# Minibinder variants against a Tepidimonas HPt domain-containing protein

The target is an HPt domain-containing protein from Tepidimonas.

Target sequence: MTSPLINSANLDELLSLLGEEFRDIARLFVDQLQGELAGLRAARAAQDWTGLYRRAHALKGSSGNMGATALSESAARLERAAREGDLEGVEREMAAIEHLAPQTVQALQAGRYV

Starting binder: PTPEARAALRQFNLLYKIIKRSIENGNHPMLEEATELLLKLYRERRSAANGPDAALMDATVEAIMADLERTKREVAAR

In silico complex, binder last:
């Protein structure tokens, strides 16, 4: 069972409540995503496990706020794997995040949330 | 409160959550953008509100800003 890339009902509600200026916030999320991925890569390369799970926690939260459910759940699994010293889990979820991120951007664009 | 006031309070609370997380994560661009949106919406909704609704909005935004300031201090102390 896989989570959807985005929760359209949640995003539609956010647009309804906050108006068109919510799109500026969604664009910031998209613009920042590459930097967040780079931060994860750097923490992994430095074997900075504390930095890795803290960055995964941040990505989980920011993705959750945007309704990016699949990305948020993968970030949560990465956070857990880093905390538990599960190196196989870290590699798996980092690869999943690299794959999910561009798909998430595409879905936000296709739904006109950005 | 009127339906308009209830909608405004929901908007304030959603932006508050985004701002609070941005402070906790050190996400300064999101902090700036979400704060600007909160203040813009507050001014717009307050100017259209009756007296009791405006007072409720004022109280809500005051509480939000106090908590956000407390959050900034907590992060700075780490």
């Amino acid at each position: 069972m896989t989570s959807p890339l985005i929760n359209s009902a949640n995003l539609d509600e956010l647009l309804s409540l906050l108006g068109e200026e919510f799109r500026d916030i969604a664009r910031l999320f998209v613009d920042q995503l590459q930097g967040e991925l780079a931060g994860l890569r750097a923490a992994r390369a430095a074997q900075d496990w504390t930095g890795l799970y803290r960055r995964a926690h941040a990505l989980k939260g920011s993705s959750g706020n945007m309704g990016a459910t699949a990305l948020s759940e993968s970030a949560a699994r990465l956070e857990r794997a880093a905390r538990e010293g599960d190196l196989e889990g870290v590699e798996r979820e980092m690869a999943a995040i690299e794959h999910l991120a561009p798909q998430t951007v595409q879905a936000l664009q296709a739904g006109r949330y950005v | 409160p009127t339906p308009e006031a209830r909608a405004a309070l929901r908007q304030f609370n959603l932006l508050y959550k985004i701002i609070k997380r941005s402070i906790e994560n050190g996400n300064h661009p999101m902090l700036e953008e979400a704060t600007e949106l909160l203040l813009k919406l507050y001014r717009e909704r307050r100017s259209a509100a009756n007296g009791p609704d405006a007072a409720l909005m004022d109280a809500t935004v005051e509480a939000i800003m106090a908590d956000l300031e407390r959050t900034k201090r907590e992060v700075a102390a780490r």

All structures and binding outcomes here are inferred by computation, not measured.

## The two binding helices

What does A7F/E33L, with a mutation in each of the binder's first two helices, do to the starting design?

Result: Predicted affinity rises sharply, and this variant becomes the baseline. F7 reaches target L17, where alanine had no steady contact. E33 lay against target L28 but near the like charge of D24, whereas L33 packs against D24, I25 and L28. Relieved repulsion and added nonpolar contact may both help, though their shares are unknown.

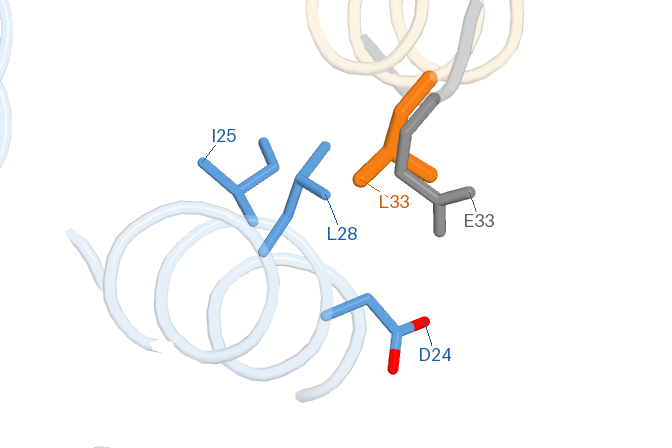
E33L beside target D24, I25 and L28, with the old side chain gray, the new one orange and target residues blue. In every panel, a dashed line is a polar contact in that particular model; the description keeps to bonds found in a majority of the models.

What follows from R21T in helix 1?

Result: A large rise in predicted affinity makes this the baseline. Like arginine, threonine rests on target G61, but it adds a hydrogen bond to target N65, while binder N25 gains one to the backbone of target A58. A short side chain plausibly fits better against this glycine.

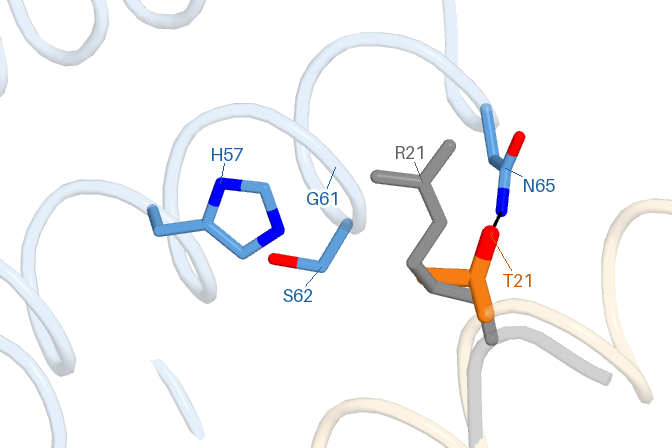
R21T with target H57, G61, S62 and N65.

## Around target L17 and L18

How does L41F in helix 2 fare?

Result: Predicted affinity holds about steady, and L41 stays. Phenylalanine packs against target L18, which leucine only grazes, and binder L37 gains contact with target I25. This extra contact brings no evident benefit.

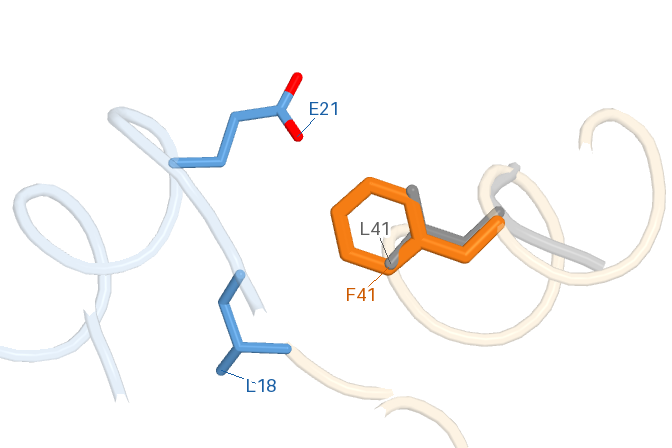
L41F with target L18 and E21.

What happens with Q11Y/L15R in helix 1?

Result: Predicted affinity falls steeply, so the baseline stands. There, Q11 hydrogen-bonds to the backbone of target L17, and L15 lies against target L18. The variant cannot be placed reliably, so its contacts are unknown. Losing that bond or bringing a charge against leucine could be responsible.

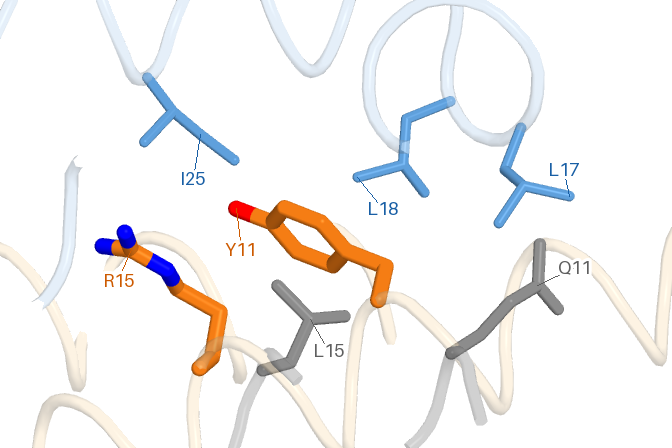
Q11Y/L15R with target L17, L18 and I25.

And Q11M/L41W, spanning helices 1 and 2?

Result: Predicted affinity falls, and neither mutation is kept. W41 packs against target L18 and hydrogen-bonds to target E21. M11 also meets L18, but its side chain cannot replace glutamine's bond to the target L17 backbone, and binder R10 and L14 lose their packing on L17. These losses may outweigh the gains.

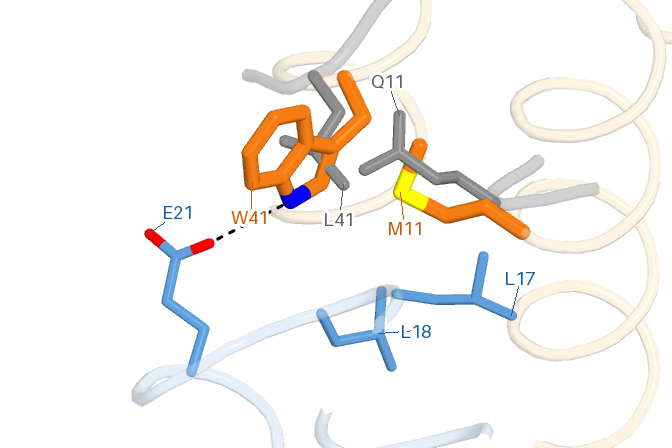
Q11M/L41W with target L17, L18 and E21.

## Around target G61 and N65

What is the effect of T21Y in helix 1?

Result: There is a large fall in predicted affinity, and T21 stays. Tyrosine spreads over target H57, A58, G61 and S62 and bonds to the A58 backbone. However, threonine's bond to target N65 disappears, as do binder N25's bond to A58 and binder M30's contact with target F29. The ring may disturb the fit of its neighbours.

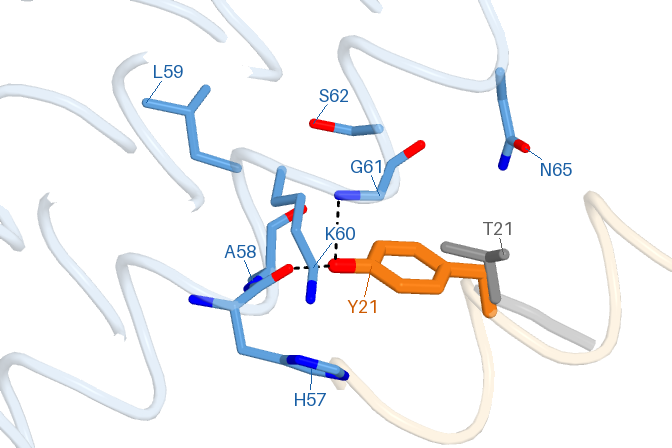
T21Y with target H57, A58, G61, S62 and N65.

How does T21N/M30W, in helices 1 and 2, compare?

Result: Predicted affinity falls far below the baseline, which is retained. No dependable arrangement of the complex emerges. Asparagine may not reproduce threonine's fit at target G61 and N65, or tryptophan may be too bulky for methionine's place among target I25, L28 and F29.

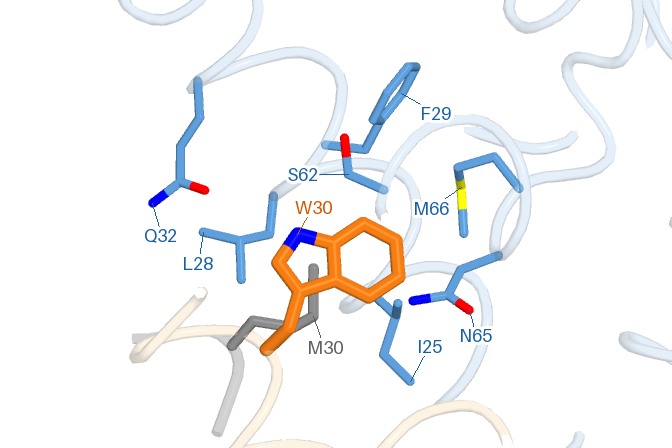
M30W with target I25, L28, F29, Q32 and nearby residues.

## Around target I25

What does L14A/L37I, in binder helices 1 and 2, do?

Result: Predicted affinity rises, and both mutations join the baseline. I37 keeps leucine's contact with target E21 and adds target I25, perhaps because its branching suits that surface. A14 only brushes target L14 and L17, against which leucine packed. The large side chain at binder position 14 thus seems dispensable here, but neither mutation is tested alone.

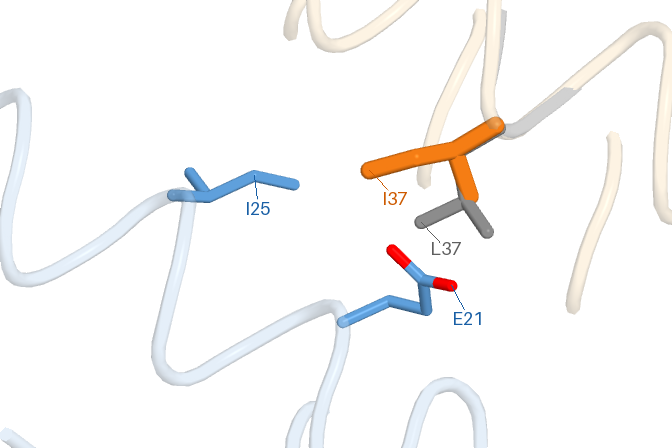
L37I with target E21 and I25.

What comes of I18V in helix 1 together with M30F in helix 2?

Result: The pair is dropped after a steep fall in predicted affinity. I18 spans target I25 and N65, whereas the shorter valine hardly reaches N65. F30 retains methionine's contacts with target I25, L28 and F29 and adds Q32. A gap at position 18, a rigid ring at 30, or both could explain the loss.

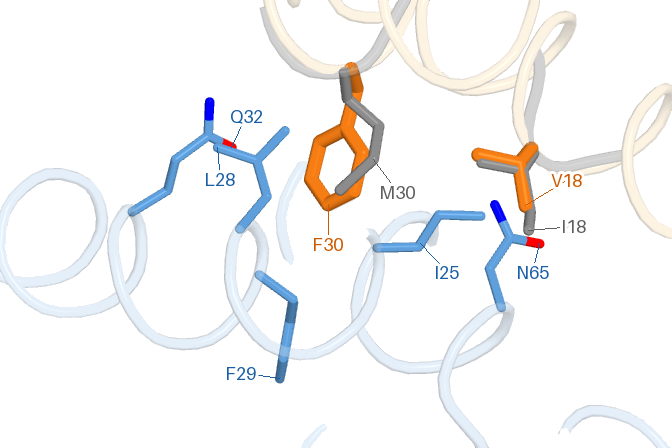
I18V/M30F with target I25, L28, F29, Q32 and N65.

## From target A58 to N65

How does the binder respond to I18S/N25L in helix 1?

Result: Predicted affinity falls sharply, leaving the baseline in place. The variant's position on the target is uncertain. Small, polar serine probably cannot replace isoleucine against target I25 and N65, and leucine's side chain cannot make asparagine's bond to the target A58 backbone.

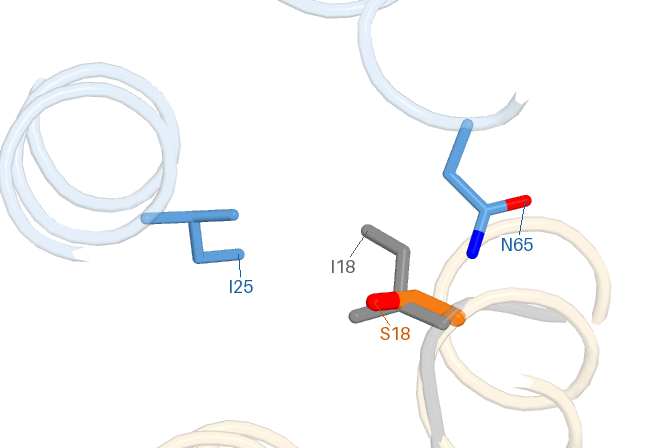
I18S with target I25 and N65, the variant overlaid on the baseline's pose.

What does T21Y do now that the baseline carries L14A/L37I?

Result: Predicted affinity falls, plainly though less steeply than before, and T21 remains. Tyrosine now bonds to the backbones of target H57 and G61, yet the bond to target N65 and binder N25's bond to target A58 are again lost. New hydrogen bonds apparently need not compensate for those they displace.

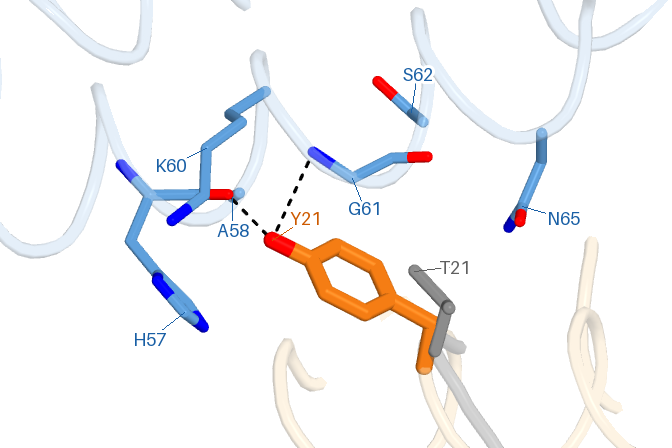
T21Y with target H57, A58, K60, G61, S62 and N65.

## Along the rim of the interface

What about P29A/I37W in helix 2?

Result: With this pair predicted affinity falls, so it is set aside. A29 touches target L28 as proline does. W37 keeps contact with target E21 but loses I25, and binder K40 loses its salt bridge to E21. The contacts suggest tryptophan's bulk as the cause, without excluding P29A.

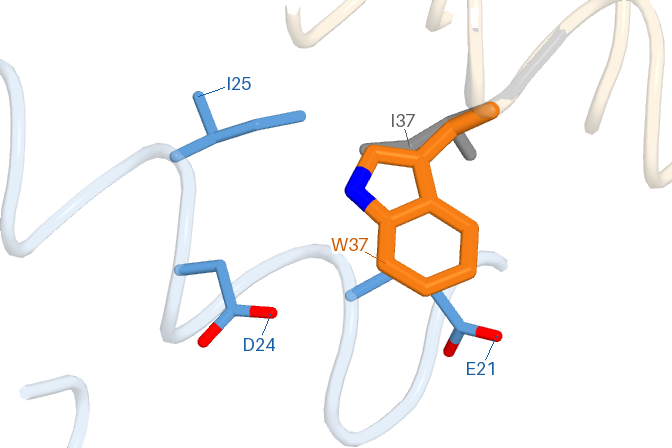
I37W with target E21, D24 and I25.

What does F7W/N25V, toward opposite ends of helix 1, change?

Result: Predicted affinity barely moves, and the baseline stays. W7 keeps target L17 and adds S16, while V25 still touches target A58 but gives up the backbone bond. Either that bond matters little or the mutations offset each other.

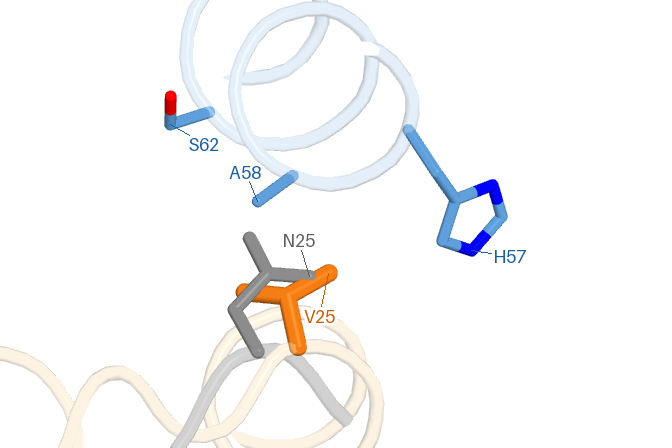
N25V with target H57, A58 and S62.

How does N27D/A66G, in the loop after helix 1 and in helix 3, perform?

Result: Predicted affinity is about the same, and neither mutation is adopted. Aspartate, similar in shape to asparagine, preserves the hydrogen bond to target Q32. Binder position 66 has no lasting target contact either way.

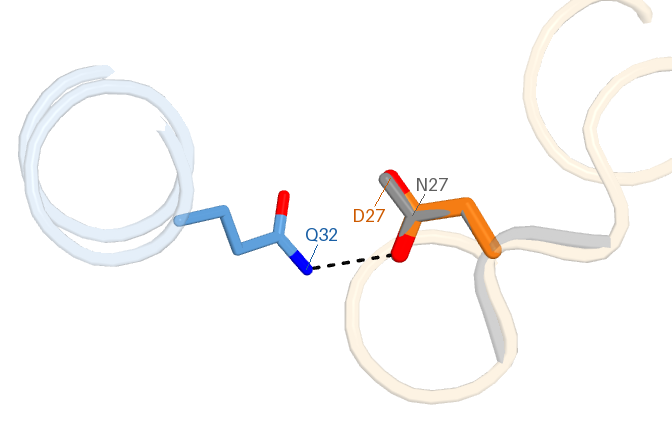
N27D with target Q32.

## Target L17 and the D24 patch

What is the outcome of R10K/L15M in helix 1?

Result: The baseline is kept, as predicted affinity stays roughly level. K10 still lies against target L17 but lacks arginine's salt bridge to target E13. M15 keeps target L18 and also reaches I25. Both swaps preserve side-chain character, which may explain the tolerance.

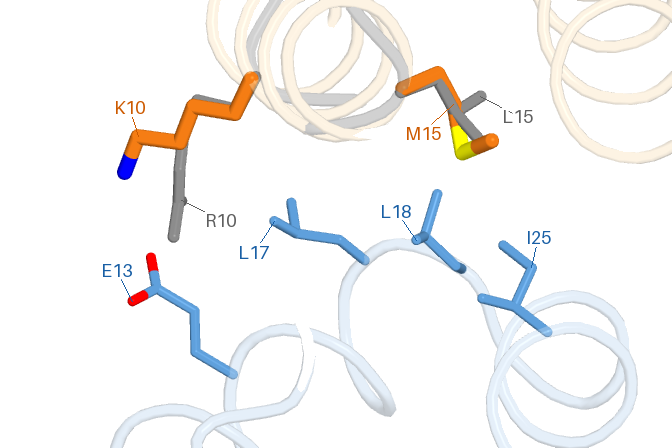
R10K/L15M with target E13, L17, L18 and I25.

Where does F7H/L33D, in helices 1 and 2, lead?

Result: Predicted affinity falls, and the variant is discarded. H7 maintains contact with target L17. D33, however, scarcely meets target L28, where leucine covered D24, I25 and L28. Lost packing and a negative charge returning near D24 are the likelier causes, though histidine may contribute.

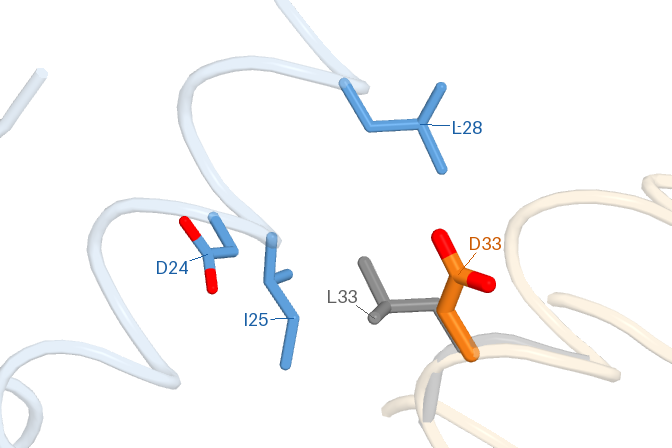
L33D with target D24, I25 and L28.

What does F7R in helix 1 do on its own?

Result: Predicted affinity is essentially unchanged, and F7 stays. Arginine also packs against target L17 and adds a bond to the target S16 backbone, while binder Q11 gains contact with target L18. An aromatic ring appears unnecessary here.

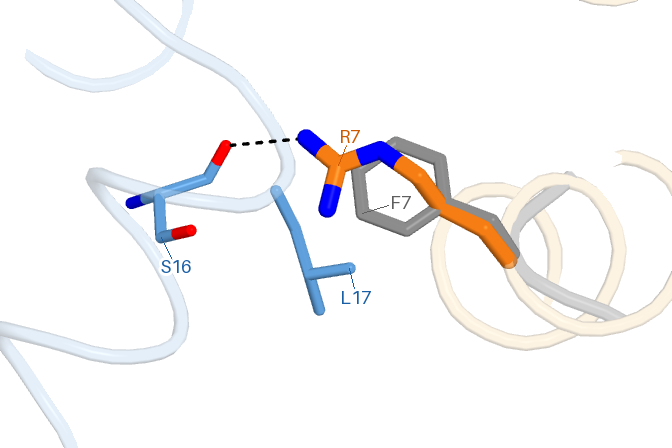
F7R with target S16 and L17.

## The whole interface

The best design carries A7F/L14A/R21T/E33L/L37I. Its interface is confidently modelled, and its predicted affinity is far above that of the start.

Final binder: PTPEARFALRQFNALYKIIKTSIENGNHPMLELATEILLKLYRERRSAANGPDAALMDATVEAIMADLERTKREVAAR

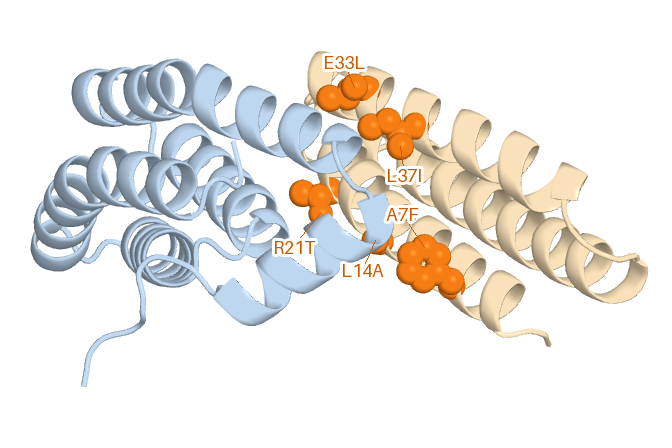
The final complex, with the target pale blue, the binder pale orange and side chains that differ from the start as orange spheres.

The predictions favor a nonpolar core of moderately sized side chains around target I25, L28 and F29, supplied by binder I18, M30, L33 and I37. Beside it they favor a small polar residue, T21, that sits on target G61 and bonds to N65. This is the only gain traced to a single mutation.

Around target L17 and L18, they favor keeping binder Q11 for its hydrogen bond to the target backbone, a nonpolar residue at position 15, and a side chain at 7 long enough to reach L17. Binder N27 and K40 provide polar links to target Q32 and E21. Positions 7, 10, 15, 27 and 41 each tolerate some substitution.

The predictions argue most directly against arginine or tyrosine at binder position 21. Paired mutations also suggest avoiding an acid at 33, a charge at 15, smaller residues at 18, and aromatic rings at 30 or 37. Fit appears to matter more than simply touching more of the target.